# A nanobody against a Lachnospiraceae chaperone

The target is a molecular chaperone from Lachnospiraceae, or possibly one domain of it.

Target sequence: MEDNRKEQVEALEALKDYNPKICKALNEIIPELKGEKKEDTQEYVDHIFRGVNWELQVINGTLSLLNEKEEQISKSKLNDIIAHINDAYVSKMDEKLAQVIEEELLPFAKALGGCVEKALA

Starting nanobody: DVQLQESGGGLVQAGGSLRLSCAASGSVLSFIIIGWWRQAPGKEREFVARIFLSSQTTLADSVKGRFTISIDSAENTLALQMNRLKPEDTAVYYCFARSRTDYWGQGTQVTVSS

Residues are numbered sequentially along each chain, without an antibody numbering scheme. Every structure here is computed, and so is every gain or loss in binding; nothing is measured.

The nanobody sits on a helical surface. In CDR1, I32 rests against target D46, F49, R50 and Y89. In CDR2, F52 covers target I82, I85, N86 and Y89, while L53 meets target F49, N53, L56 and I82. Around them, binder S54, Q56 and R98 hydrogen-bond to target N53, the N79 backbone and Y89, respectively. Both chains have an R50, so watch which is meant.

Each round mutates the baseline, the best design so far, and is compared with it.

## CDR2 and its flanking loops

Round 1. Binder S30 grazes target N53, and L53 lies in the largely hydrophobic patch around target F49. What does S30L+L53F do?

Prediction: Affinity decreases sharply, and no reliable pose emerges. Adding hydrophobic bulk does not automatically improve packing, though either mutation could be responsible. The starting design remains the baseline.

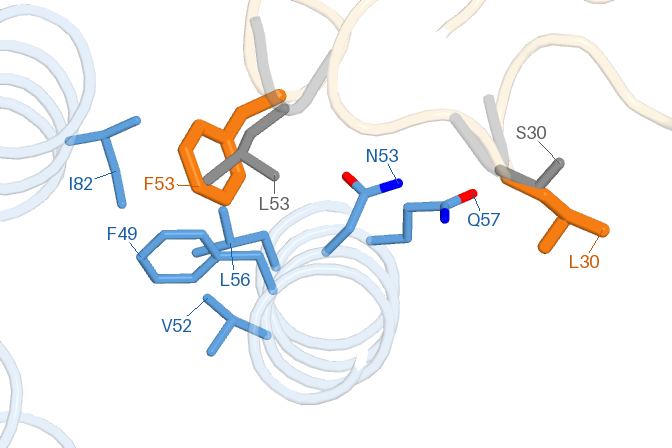
S30L+L53F laid onto the earlier pose near target F49, N53, L56 and I82, with old side chains gray, new ones orange and target residues blue. These views use one predicted model apiece and draw its polar contacts as dashes; only those that persist from model to model count as bonds in the text.

Round 2. Binder R50 leans on target V90, and binder R100 lies close to target R50. How does R50Y+R100Q fare?

Prediction: The calculation strongly favors it, and it becomes the baseline. Binder Y50 keeps the V90 contact while packing against and hydrogen-bonding to target N86, and Q100 rests on target R50. A better fit at N86 and relief of like-charge repulsion may both contribute.

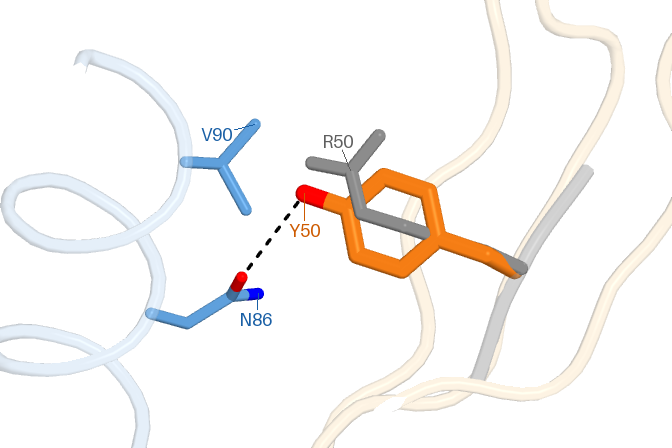
R50Y beside target N86 and V90.

Round 3. In this baseline, binder T58 hydrogen-bonds to target N86, and the S99 backbone to target R50. What follows from T58V+S99E?

Prediction: A much weaker binder is expected. V58 and E99 only brush those partners, and binder R98 loses its bond to target Y89. Valine has threonine's shape without its hydroxyl, which may account for part of the loss. The glutamate forms no salt bridge with the nearby arginine.

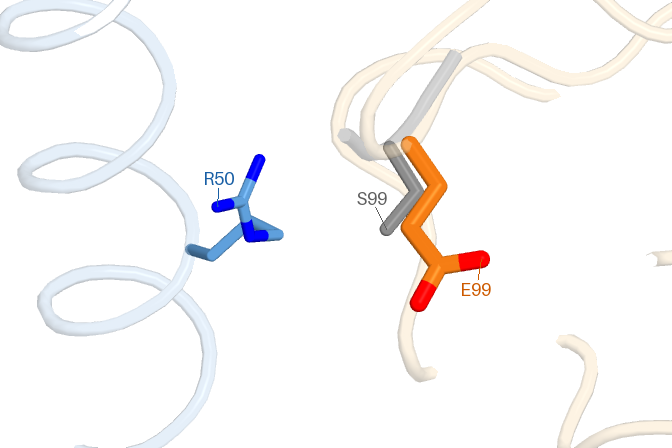
S99E beside target R50.

## The CDR2 tip and CDR1

Round 4. Binder L53 contacts the target F49 patch, and S54 hydrogen-bonds to target N53. What happens with L53Y+S54H?

Prediction: The pair is heavily disfavored, leaving no dependable pose. Adjacent rings may crowd a turn that carried a leucine and a small serine.

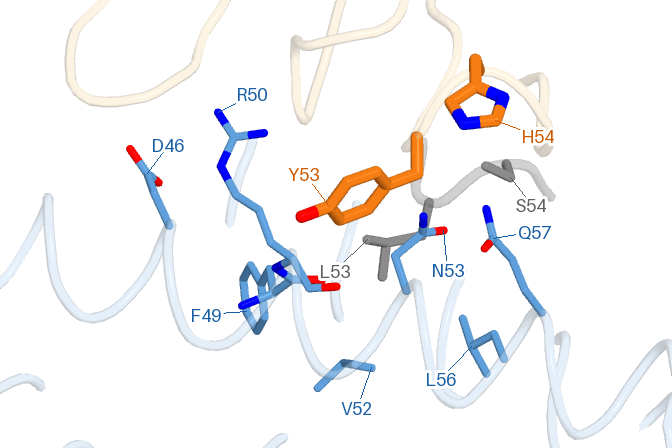
L53Y+S54H near target F49, N53, L56 and Q57.

Round 5. Binder F31 lightly touches target N53, while L53 reaches target F49, N53, L56 and I82. What is the effect of F31M+L53M?

Prediction: Affinity decreases. The M31 backbone bonds to target N53. M53 keeps F49 and N53 and picks up V52, but lets go of L56 and I82, and binder I33 loses its packing on target Y89. Unbranched methionine may fill the patch less well than leucine.

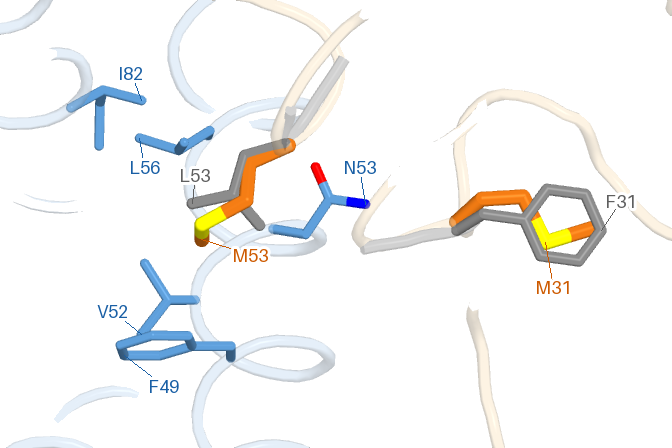
F31M+L53M with target F49, V52, N53, L56 and I82.

Round 6. Binder Y50 engages target N86 and V90, and Q100 lies against target R50. Where does Y50R+Q100S lead?

Prediction: It is expected to bind far more weakly, and the model cannot place it with confidence. Position 100 stays neutral, which suggests that avoiding repulsion there is not enough and that the tyrosine matters. Serine could carry its own cost, however.

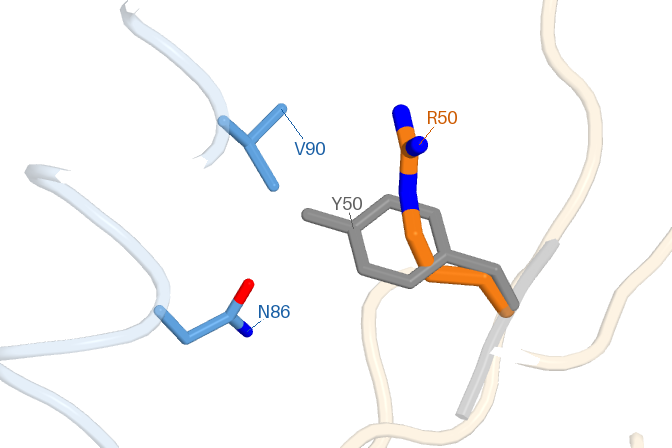
Y50R laid onto the earlier pose beside target N86 and V90.

Round 7. Binder I33 packs against target Y89, and S55 just reaches target I82. What comes of I33T+S55R?

Prediction: A large decrease in affinity, with no trustworthy pose. Threonine offers the aromatic ring less hydrophobic surface, and arginine puts a long, charged chain near an isoleucine. Either might hurt.

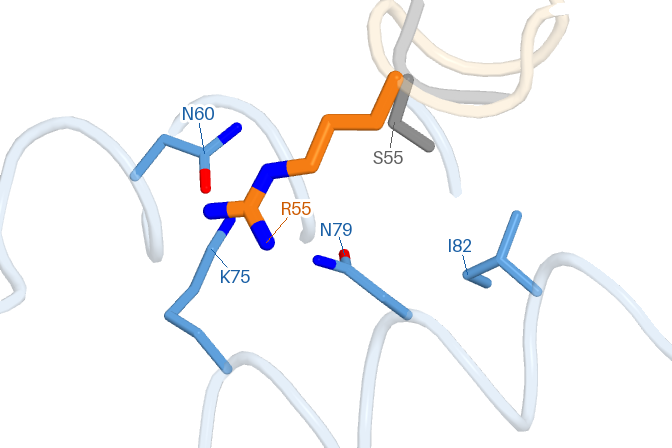
S55R laid onto the earlier pose near target N60, K75, N79 and I82.

Round 8. Binder L29 bonds to target N53 through its backbone, and S55 skims target I82. How does the calculation treat L29H+S55P?

Prediction: It strongly disfavors the pair and settles on no clear pose. Proline restricts the backbone and may distort the CDR2 turn, although histidine's share cannot be separated.

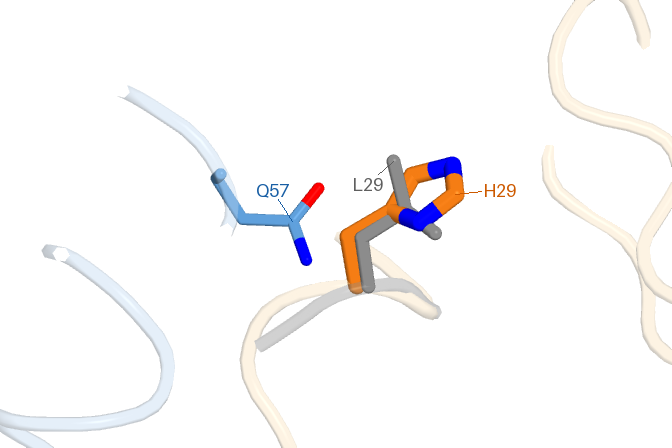
L29H laid onto the earlier pose beside target Q57.

## The polar contacts at target R50, N53 and N86

Round 9. Binder S30 is at the fringe of target N53, and the S99 backbone bonds to target R50. What about S30H+S99K?

Prediction: This is expected to be a weaker binder. H30 remains marginal, K99 keeps the backbone bond, and binder F31 gains a backbone bond to target N53. Those contacts do not explain the loss, though lysine's positive charge near the target arginine might.

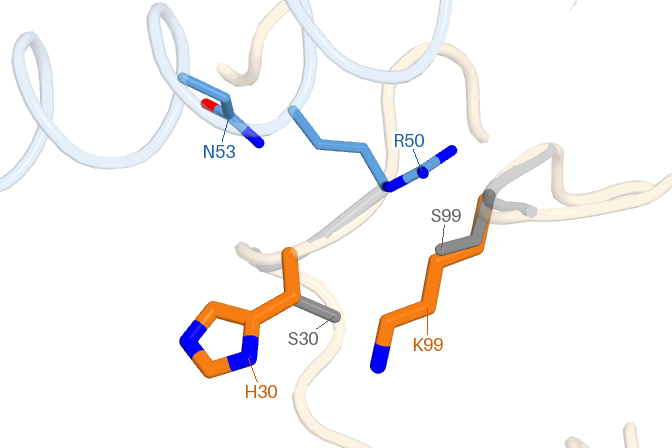
S30H+S99K with target R50 and N53.

Round 10. Binder F31 grazes target N53, and T58 hydrogen-bonds to target N86. What does F31I+T58S bring?

Prediction: Affinity falls steeply. The I31 backbone bonds to target N53 and binder S30 meets target R50, but S58 hardly reaches N86, and binder Y50 and Q56 stop packing on it. Since valine also gave up this bond, threonine may need its hydroxyl to make the contact and its methyl group to orient it.

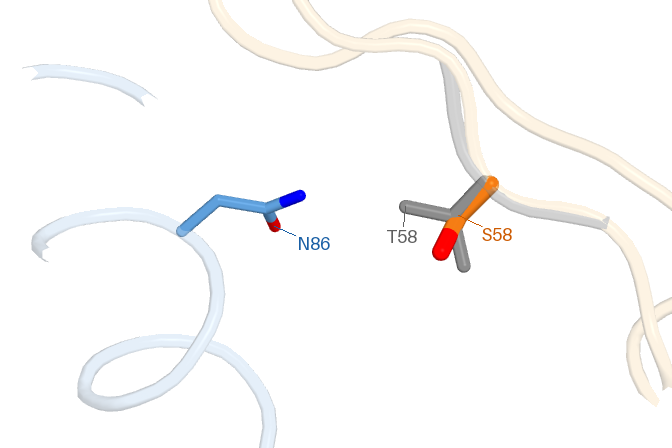
T58S beside target N86.

Round 11. Binder Q56 rests on target A83 and N86, and Q100 on target R50. What is the result of Q56L+Q100F?

Prediction: The calculation disfavors it by a wide margin. L56 keeps the same partners, F100 adds target H47, and S99 trades its backbone bond to target R50 for a side-chain one. Yet binder L53 loses target I82, and T58 loses its bond to N86. The added surface apparently fails to repay the disturbance in CDR2.

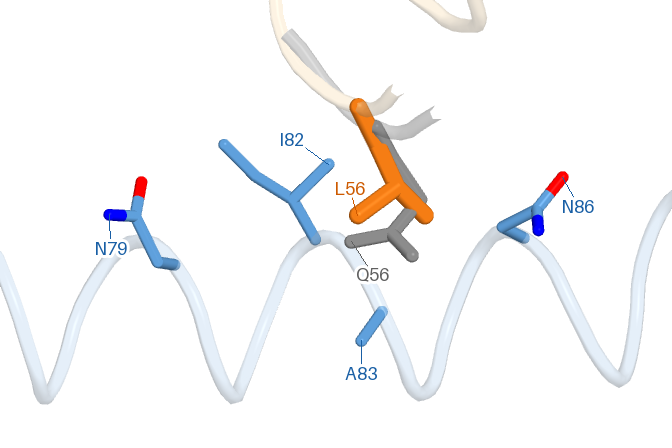
Q56L among target N79, I82, A83 and N86.

Round 12. The binder's L29 backbone bonds to target N53, and Y50 spans target N86 and V90. How does L29S+Y50R turn out?

Prediction: Affinity is greatly reduced, and the pose shifts. S29 makes no lasting contact, while binder R50 forms salt bridges with target E39 and E43. Binder L53, S54 and Q56 lose their holds on target F49, N53 and N86, respectively. The salt bridges seem to come at the expense of the original fit.

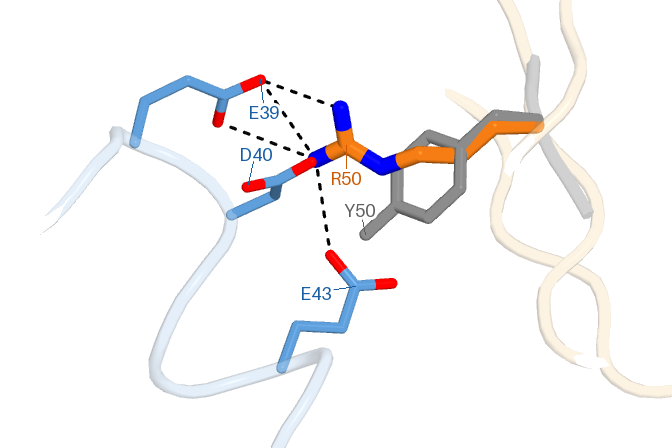
Y50R near target E39, D40 and E43, with the old binder laid onto the new pose.

## The helix carrying target D46, F49 and N53

Round 13. Binder F31 sits at the edge of target N53, and L53 in the target F49 patch. What happens under F31S+L53H?

Prediction: A far weaker binder is expected, in a different pose. S31 brushes target K21 and K24, and H53 lies against target Y18 and W54. Replacing hydrophobic residues with polar ones may remove what holds the nanobody at its original site.

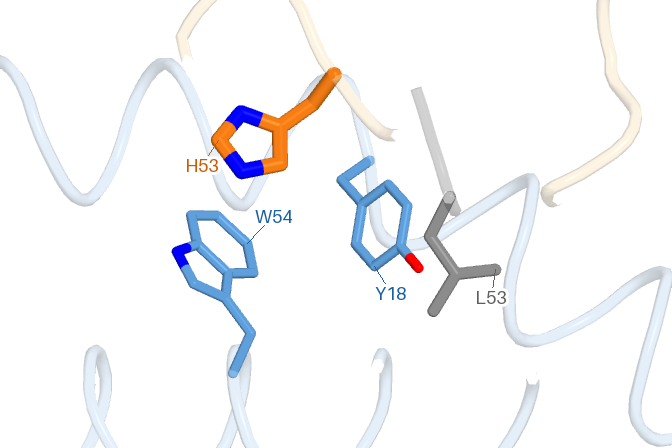
L53H beside target Y18 and W54, with the old binder laid onto the new pose.

Round 14. Binder S54 bonds to target N53, and the S99 backbone to target R50. What does S54D+S99G change?

Prediction: Affinity drops markedly, and no convincing pose is found. Aspartate may be costly to bury where a neutral hydroxyl served, and glycine may loosen CDR3.

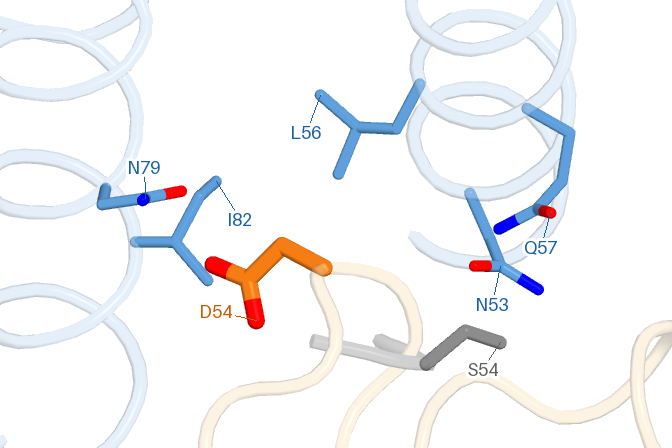
S54D laid onto the earlier pose near target N53, L56, Q57, N79 and I82.

Round 15. Binder V28 has no persistent contact, and Q56 lies on target A83 and N86. How is V28S+Q56L judged?

Prediction: It is disfavored. S28 stays clear of the target and L56 keeps its partners. The backbone bond to target N53 passes from binder L29 to F31, Y50 loses target V90, and T58 again loses its bond to N86. That loss accompanies Q56L both times, suggesting that glutamine supports its neighbors' geometry.

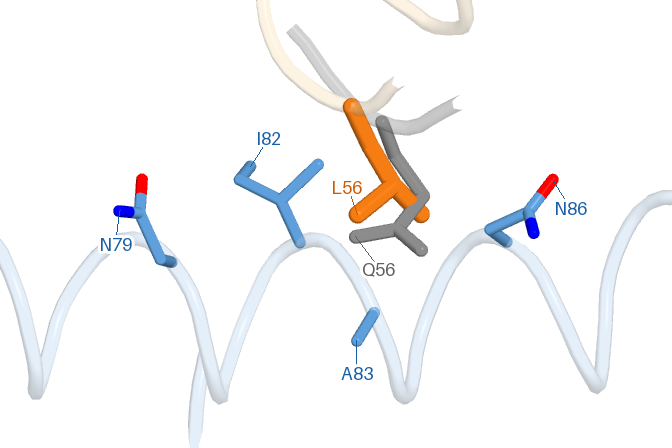
Q56L with target N79, I82, A83 and N86.

Round 16. Binder L53 touches target F49, N53, L56 and I82, and T58 bonds to target N86. What should we expect of L53F+T58K?

Prediction: A large decrease in affinity. F53 keeps leucine's partners and adds target V52, and K58 forms a salt bridge with target D87. But the N86 bond goes, as do the bonds from binder S54 to target N53 and from S99 to target R50. The ring can be accommodated, then, though perhaps only by displacing nearby polar contacts.

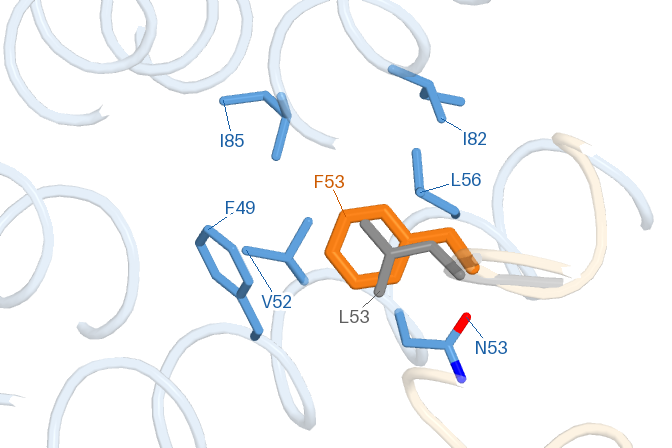
L53F among target F49, V52, N53, L56, I82 and I85.

Round 17. The binder's L29 backbone bonds to target N53, and R98 bonds to target Y89. What does L29M+R98Y do?

Prediction: Affinity increases, and this becomes the baseline. M29 keeps the N53 bond while adding a backbone bond to target Q57 and packing against it. Y98 gives up Y89 to rest on and hydrogen-bond to target D46. Flexible methionine and a hydroxyl-bearing ring plausibly extend the grip at opposite ends of this stretch of helix, though neither is tested alone.

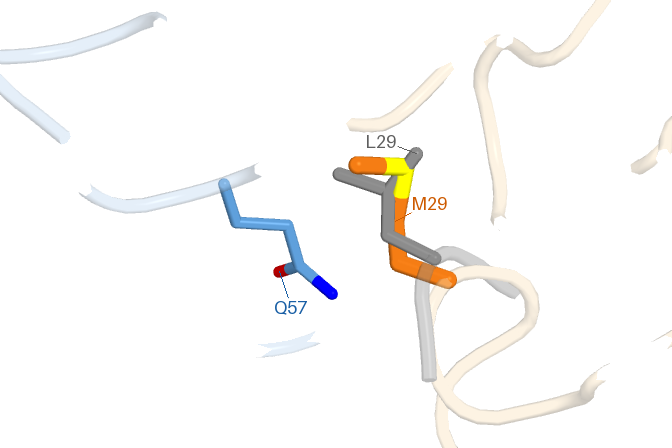
L29M beside target Q57.

## The assembled interface

The best design carries L29M+R50Y+R98Y+R100Q, from rounds 2 and 17. It has a confidently modelled interface and is expected to be a much stronger binder than the start.

Final sequence: DVQLQESGGGLVQAGGSLRLSCAASGSVMSFIIIGWWRQAPGKEREFVAYIFLSSQTTLADSVKGRFTISIDSAENTLALQMNRLKPEDTAVYYCFAYSQTDYWGQGTQVTVSS

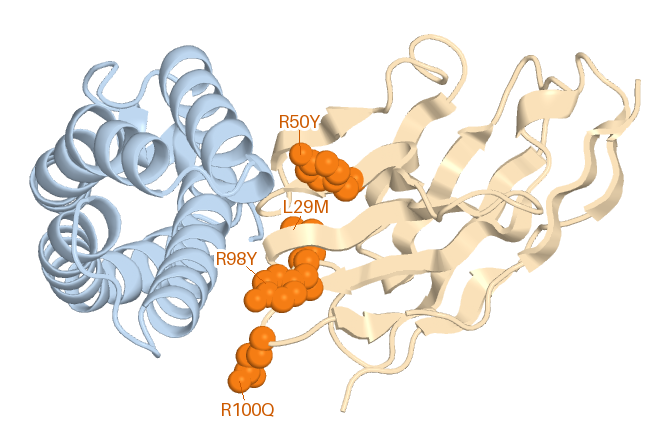
The whole final complex, with the target pale blue, the binder pale orange and side chains that differ from the start as orange spheres.

## What this target wants

The predictions favor a hydrophobic center, with binder I32, I33, F52 and L53 covering target F49, L56, I82, I85 and Y89. Leucine is preferred at 53, where every variant bearing a ring or methionine is disfavored. I32 and F52 are never mutated, so their importance rests on contacts alone.

Around that center, the calculation favors neutral hydrogen-bonding residues: binder Y50 and T58 at target N86, supported by Q56; S54 at target N53; Y98 at target D46; and S99, whose backbone meets target R50. Methionine at binder 29 reaches target Q57, and glutamine at 100 avoids a like-charge pairing.

The predictions discourage positive charge near target R50, arginine at binder 50, bulky or charged replacements at the CDR2 tip, and trading the N86 hydrogen bond for extra packing or a salt bridge. Because the mutations come in pairs, these preferences are inferences, firmest where a pattern recurs.